The target is a GFA family protein from Pseudomonadota.

Target sequence: MVMSEQESRIWYGSCHCGQVKFTVITVLDKVVQCNCSICSKKGVLHHRVKPEQFQLLQGQEALQLYQFDTKEAKHWFCRHCGIHPFSNPRAAPDMISINVCCLDDFELDMVKPEVIPFDGRNWEAAVAKLNQQLNF

Starting antibody Fv, with VH and VL each numbered sequentially: VH: EVQLVESGPGLVKPSETLSLTCTVSRFSVNSNNWTWIRQPPGKGLEWIGGINGDIGSYYSSWAKSRVTISVDTSKNQFSLKLSSVTAADTAVYYCARGTPLREPFGLWIDLWGQGTLVTVSS VL: DIQMTQSPSSLSASVGDRVTITCQSIKSIRYKLLGWYQQKPGKAPKLLIYEVDNLQSGVPSRFSGSGSGTDFTLTISSLQPEDFATYYCAGGVDDPNWWTFGQGTKVEIK

Computed backbone of the complex, before any changes:
Amino acid sequence: MVMSEQESRIWYGSCHCGQVKFTVITVLDKVVQCNCSICSKKGVLHHRVKPEQFQLLQGQEALQLYQFDTKEAKHWFCRHCGIHPFSNPRAAPDMISINVCCLDDFELDMVKPEVIPFDGRNWEAAVAKLNQQLNF
Amino acid sequence: EVQLVESGPGLVKPSETLSLTCTVSRFSVNSNNWTWIRQPPGKGLEWIGGINGDIGSYYSSWAKSRVTISVDTSKNQFSLKLSSVTAADTAVYYCARGTPLREPFGLWIDLWGQGTLVTVSS
Amino acid sequence: DIQMTQSPSSLSASVGDRVTITCQSIKSIRYKLLGWYQQKPGKAPKLLIYEVDNLQSGVPSRFSGSGSGTDFTLTISSLQPEDFATYYCAGGVDDPNWWTFGQGTKVEIK
Repeated sequence: MVMSEQESRIWYGSCHCGQVKFTVITVLDKVVQCNCSICSKKGVLHHRVKPEQFQLLQGQEALQLYQFDTKEAKHWFCRHCGIHPFSNPRAAPDMISINVCCLDDFELDMVKPEVIPFDGRNWEAAVAKLNQQLNF
Repeated sequence: EVQLVESGPGLVKPSETLSLTCTVSRFSVNSNNWTWIRQPPGKGLEWIGGINGDIGSYYSSWAKSRVTISVDTSKNQFSLKLSSVTAADTAVYYCARGTPLREPFGLWIDLWGQGTLVTVSS
Repeated sequence: DIQMTQSPSSLSASVGDRVTITCQSIKSIRYKLLGWYQQKPGKAPKLLIYEVDNLQSGVPSRFSGSGSGTDFTLTISSLQPEDFATYYCAGGVDDPNWWTFGQGTKVEIK
């Protein structure tokens, strides 16, 4: 039996305090684990989507931007509870990187996405391979 | 009460860039999803694209190569730029608000500006 | 990608008539991403119905929506003088931030 292709579905996400709420339509088939300084401190698993797949339901006023270094990546966080629910990644600044741990029904051992390691400490050498692996 | 007002030149020469702004009153431009729709004279509605504050912009397939939608928080405005215009781009242009309306899904266009006619002509 | 086709393109009706307008999508509509808009001459469109069959606030109960899959219907149970307008369906398939409008249905006084 050939496994059927997964269909996209709606995922609901939120920060811890509930002020930021969003949806994403996606097939949650791949996550990226980056070892760079900020991603290591967040403990985040990323799932990249296009902006048309993402909908902010509430909490625009609770969202705050953090940027550093080249200021190419945008790190969005809830100013009330500190959770980082999504970002605009440096590797694809016109895309949205979802913190899958903020998806309300996400359980890693039930979803079992392909985990793609990304050596963000060696960004220039690693980024082309990452973009190829994500099919963007 | 929230109002949306389109402004910009009513006449644009072929090959130039059409540029419009939408001024949002009594509501922060960063608090919602905003969209542009156009309607050529005597024809139907055509969705162009939208923007969610600084988070991201999204476009219909025809618009992606020619259209930029952006937000200016200091002026409480969002804008449309459409490059390389032809006569086919003559239309009434509407700015509008997209709202989820219920918890689940969809950005329904529940508030519209009055529209502004842009004519592309030599 | 998605194509929306309305029927009829125009119709004439009298006050009090029941009016039915259909909208057909080339692809099945998911997540109830279909709505209806009313536009009077010289005016911006107005949202009537969202999520197939939910009436927008302030819209009279004579308006109703139904359908699923590829086939959807707007019904006006008893046409009023202020209902003479052009009606558009709008649909999305998998993208909540993407809309395609039907070509419109003009409802005229008989």

All structures and binding effects here are computed estimates that await experimental confirmation.

## Trial 1: VH 54

VH Asp54, in CDR-H2, rests against target Trp76. What is mutating it to His likely to do to binding?

Result: Likely diminish it. No reliable pose emerges, so contacts cannot explain why. The starting design remains the running best.

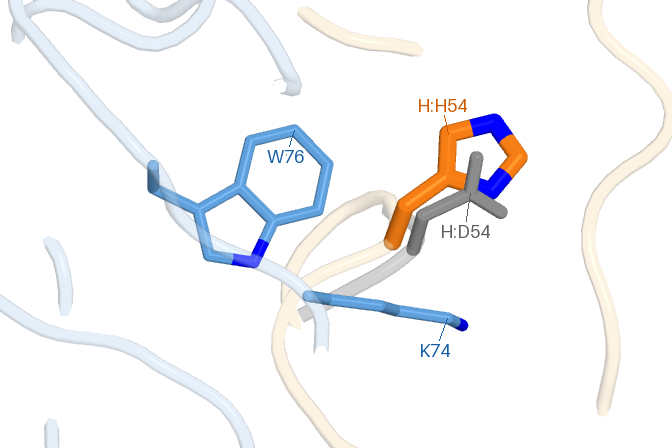
VH Asp54 to His near target Lys74 and Trp76, with the old side chain gray, the new orange and the target blue. Only one of the repeated predictions is pictured each time, with dashes for its possible hydrogen bonds; the text follows the consensus of the predictions, so the two can differ.

## Trial 2: CDR-H3

VH Pro100 lies against target Leu57, and VH Phe105 against target Ile10 and Ile25. Would Pro100 to Val with Phe105 to Leu be a step backward?

Result: No, a predicted step forward, and both are kept. Each retains its partners. Branched aliphatic side chains may fit these hydrophobic strand residues better, though neither mutation is tested alone.

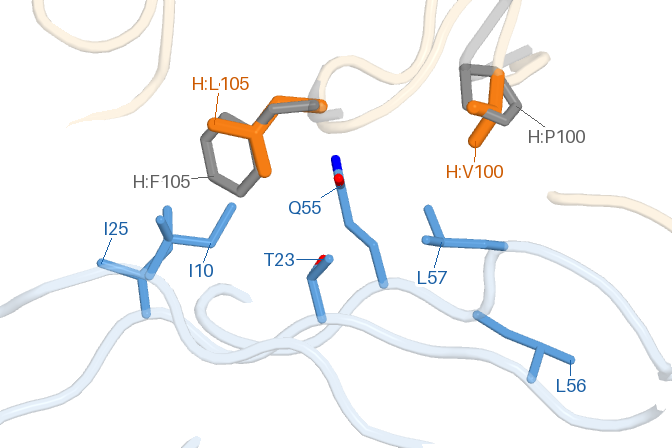
VH Pro100 to Val and Phe105 to Leu, with target Ile10, Ile25 and Leu57.

## Trial 3: Across both chains

VH Ser31 and Gly56 graze target Gln60 and Pro51, respectively. VH Leu107 contacts target Gln55, and VL Tyr31 covers target Ile10 and Ile25. Briefly: VH Ser31 to Arg, Gly56 to Pro, Leu107 to Arg, VL Tyr31 to Leu, and binding?

Result: The set severely impairs predicted binding and is dropped. With no dependable pose and four simultaneous changes, the cause is unresolved.

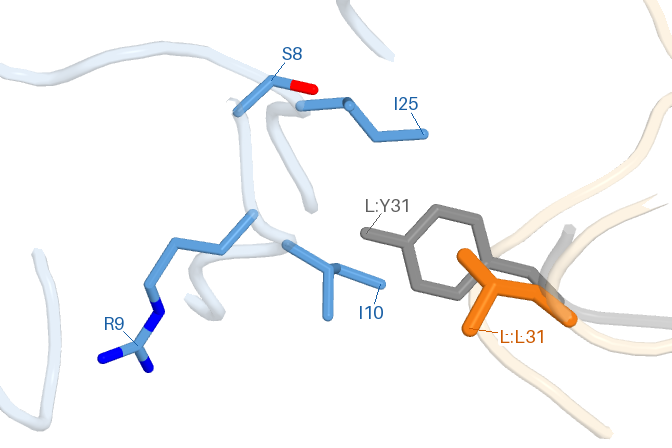
VL Tyr31 to Leu, overlaid on the earlier pose near target Ile10 and Ile25.

## Trial 4: Four loops

VH Asp54 contacts target Trp76, and its backbone hydrogen-bonds to target Lys74. The VH Gly106 backbone bonds to target Gln55. VL Tyr31 covers target Ile10 and Ile25, while VL Gly92 has no consistent partner. How would you rate VH Asp54 to Gly, Gly106 to His, VL Tyr31 to Asp and Gly92 to Gln for affinity: positive, negative or null?

Result: Positive, most likely, and all four carry forward. The pose shifts. VL Asp31 hydrogen-bonds to target Tyr12, VL Gln92 meets target Ile25, and the two new VH residues touch only lightly. VH Asn52 gains a bond to the target Phe54 backbone. The benefit may come from the overall reseating.

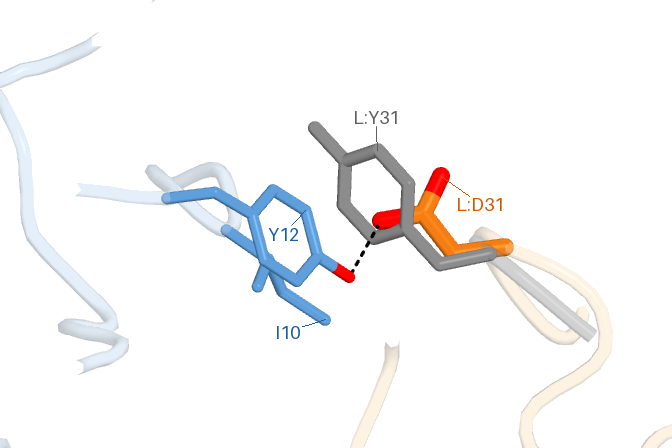
VL Tyr31 to Asp near target Ile10 and Tyr12, with the old binder overlaid on the new pose.

## Trial 5: VL 30

VL Arg30, in CDR-L1, hydrogen-bonds to the backbone of target Ser8 and leans on target Ile10. Consider Arg30 to Asn. Does it raise, lower or preserve binding?

Result: It sharply lowers predicted binding and is discarded. Asn makes no lasting contact, probably because it lacks arginine's reach.

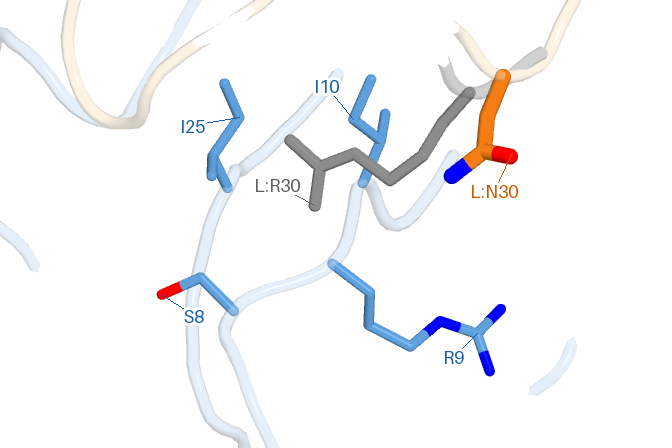
VL Arg30 to Asn beside target Ser8 and Ile10.

## Trial 6: VH 107

VH Leu107, in CDR-H3, sits on target Gln55 and Leu57. In what direction, if any, would Leu107 to Gln move binding?

Result: Steeply downward in the prediction, so Leu stays. No convincing pose forms. A polar amide is plausibly a poor cover for hydrophobic target Leu57.

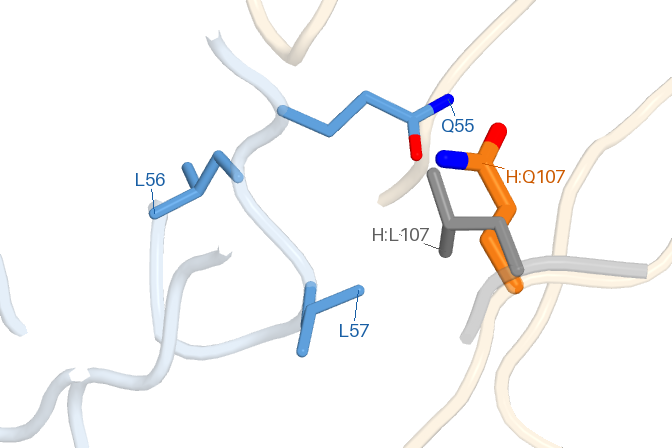
VH Leu107 to Gln, overlaid on the earlier pose near target Gln55 and Leu57.

## Trial 7: VH 32

VH Asn32, in CDR-H1, only brushes target Gln60. What is Asn32 to Ser likely to do to binding?

Result: Likely next to nothing, and the running best keeps Asn. Ser finds no stable partner, but in this pose there seems little to lose.

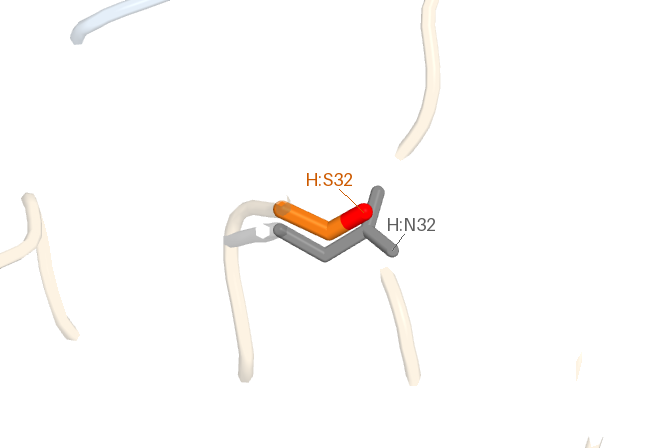
VH Asn32 to Ser, with no target residue near enough to draw.

## Trial 8: VL 96

VL Pro96, in CDR-L3, rests on target Glu52 and Gln53, both helical. Would Pro96 to Val set this binder back?

Result: No, predicted binding advances, and Val is adopted. It keeps the contact with target Glu52, while the backbones of VH Ile55 and Leu105 gain hydrogen bonds to target Asn88 and Tyr12, respectively. VL Arg30 and Asp31 lose bonds. Removing proline's constraint may let the interface settle differently.

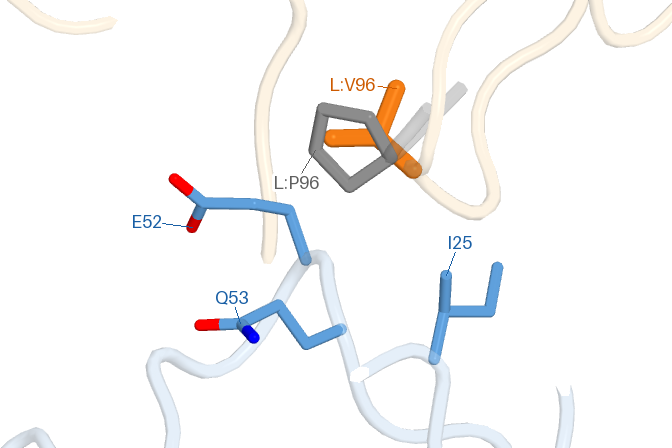
VL Pro96 to Val beside target Glu52 and Gln53.

## Trial 9: VH 31

VH Ser31 skims target Gln60 and Glu61. In brief, what of Ser31 to Tyr and binding?

Result: Predicted binding improves, and Tyr joins the running best. The ring hardly meets target Gln60, but VH Asn30 now hydrogen-bonds to that residue. VH Asn32 contacts target Leu56 and bonds to the target Leu57 backbone. The gain looks indirect, perhaps through repositioning of CDR-H1.

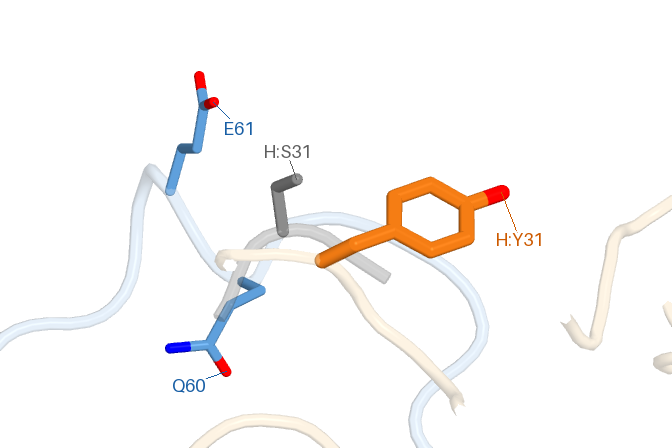
VH Ser31 to Tyr near target Gln60 and Glu61.

## Trial 10: VL 96 again

VL Val96 lies against target Glu52. Is Val96 to Trp positive, negative or null for affinity?

Result: Negative, most likely, so Val stays. Trp lies on target Lys50 and Gln53 instead, and the contacts just gained by VH Asn30 and Asn32 disappear. The bulky indole may nudge the whole binder out of place.

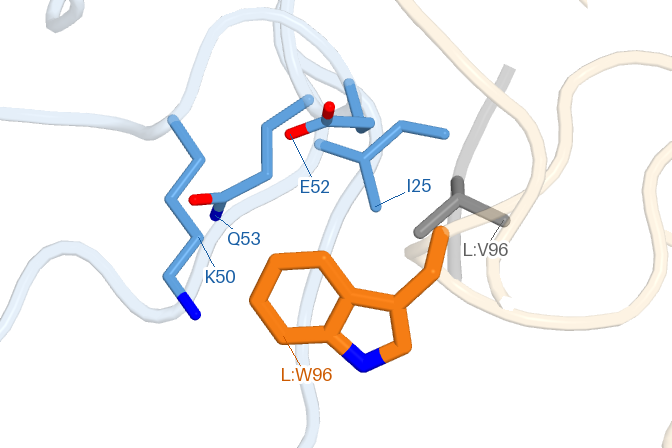
VL Val96 to Trp among target Lys50, Glu52 and Gln53.

## Trial 11: CDR-H1, H2 and L3

VH Asn30 hydrogen-bonds to target Gln60, which VH Gly53 grazes. VH Asn52 bonds to the target backbone at Phe54 and Leu56, and VL Asn97 at Glu52, Gln53 and Phe54. Consider VH Asn30 to Gln, Asn52 to Trp, Gly53 to Leu and VL Asn97 to Arg. Is binding raised, lowered or preserved?

Result: Greatly lowered, by prediction, and none is kept. VH Trp52 and VL Arg97 pack broadly, and VH Leu53 bonds to target Gln60 through its backbone, but most bonds to the target backbone vanish. Added bulk apparently cannot replace them, though no single mutation can be blamed.

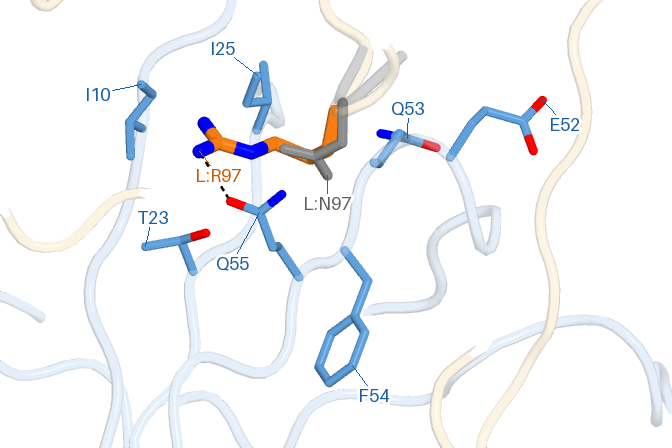
VL Asn97 to Arg near target Ile25, Glu52, Gln53, Phe54 and Gln55.

## Trial 12: VH 53 and 107

VH Gly53 skims target Gln60, and VH Leu107 covers target Gln55 and Leu57. Which way, if any, would Gly53 to Tyr with Leu107 to Glu move binding?

Result: Far downward in the model, with no trustworthy pose, so both are dropped. Either could be responsible, but every polar or charged replacement tried for VH Leu107 accompanies a large predicted loss.

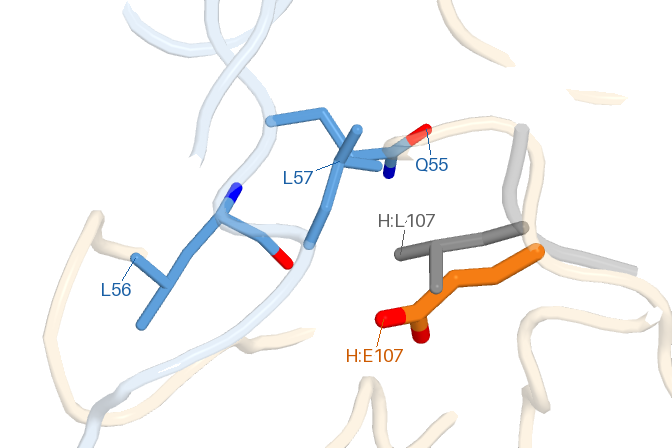
VH Leu107 to Glu, overlaid on the earlier pose near target Gln55 and Leu57.

## Trial 13: VH 55

VH Ile55 nestles among target Phe54, Leu56, Leu63, Trp76, Phe86 and Ile96, its backbone bonded to target Asn88. What is Ile55 to Thr likely to do to binding?

Result: Likely diminish it greatly, so Ile stays. Thr keeps the backbone bond but packs against only target Phe54 and Phe86. Smaller and more polar, it probably underfills this hydrophobic pocket.

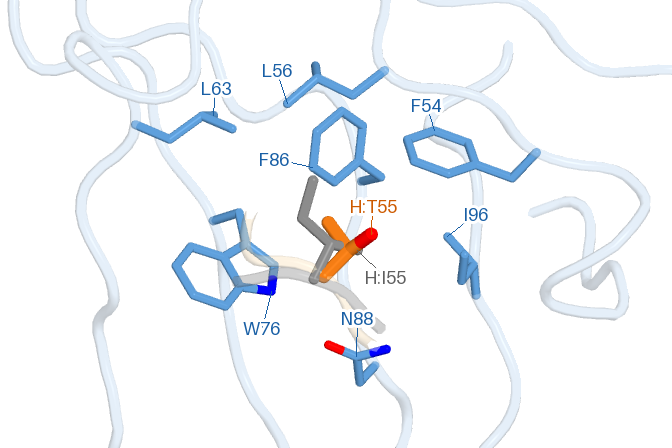
VH Ile55 to Thr amid target Phe54, Leu56, Leu63, Trp76, Phe86, Asn88 and Ile96.

## Trial 14: VL 33 and 95

VL Leu33 brushes target Ile10. VL Asp95 hydrogen-bonds to target Ser8 and contacts target Ile25. Would mutating both to Tyr be a step backward?

Result: Yes, predicted binding worsens markedly, and the pair is rejected. VL Tyr95 lies on target Ile10 and Ile25 without the bond to Ser8, while VL Tyr33 scarcely reaches target Gln55. VH Asn32 and Leu105 also lose hydrogen bonds, suggesting that the added bulk disturbs the wider fit.

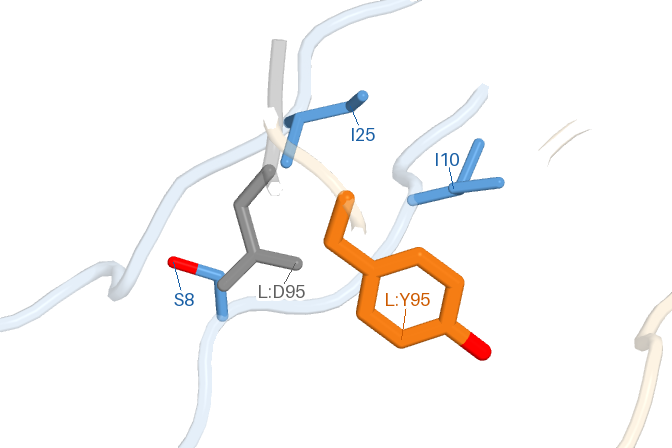
VL Asp95 to Tyr near target Ser8, Ile10 and Ile25.

## What the predictions favor

The overall best comes from trial 9 and is predicted to bind far better than the start. It carries VH Tyr31, Gly54, Val100, Leu105 and His106, with VL Asp31, Gln92 and Val96.

Final design: VH: EVQLVESGPGLVKPSETLSLTCTVSRFSVNYNNWTWIRQPPGKGLEWIGGINGGIGSYYSSWAKSRVTISVDTSKNQFSLKLSSVTAADTAVYYCARGTVLREPLHLWIDLWGQGTLVTVSS VL: DIQMTQSPSSLSASVGDRVTITCQSIKSIRDKLLGWYQQKPGKAPKLLIYEVDNLQSGVPSRFSGSGSGTDFTLTISSLQPEDFATYYCAGQVDDVNWWTFGQGTKVEIK

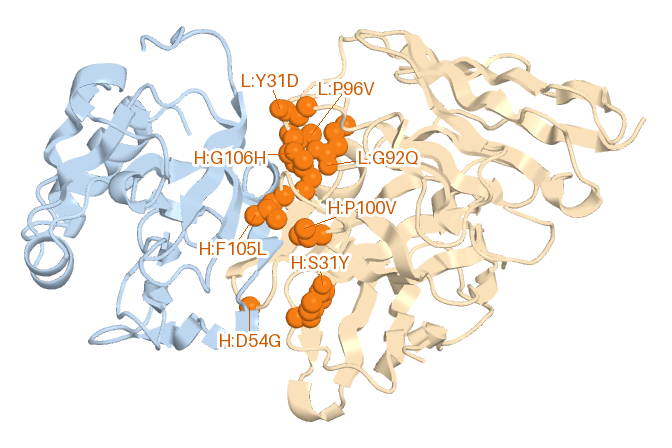
The whole final complex, with the target pale blue, the binder pale orange and changed side chains as orange spheres.

The predictions favor aliphatic side chains on the target's hydrophobic strand residues: Ile at VH 55 in the pocket around target Phe54, Trp76 and Phe86, and VH Val100, Leu105 and Leu107 over target Leu57. Beside these, they favor compact amides that bond to the target backbone from Glu52 to Gln60, at VH 32, VH 52 and VL 97. Near target Ser8, they favor a long Arg at VL 30 and a small hydrogen-bonding Asp at VL 95.

They argue against polar replacements at VH 55 or 107, shortening VL Arg30, a large ring at VL 96, and trading backbone hydrogen bonds for bulk.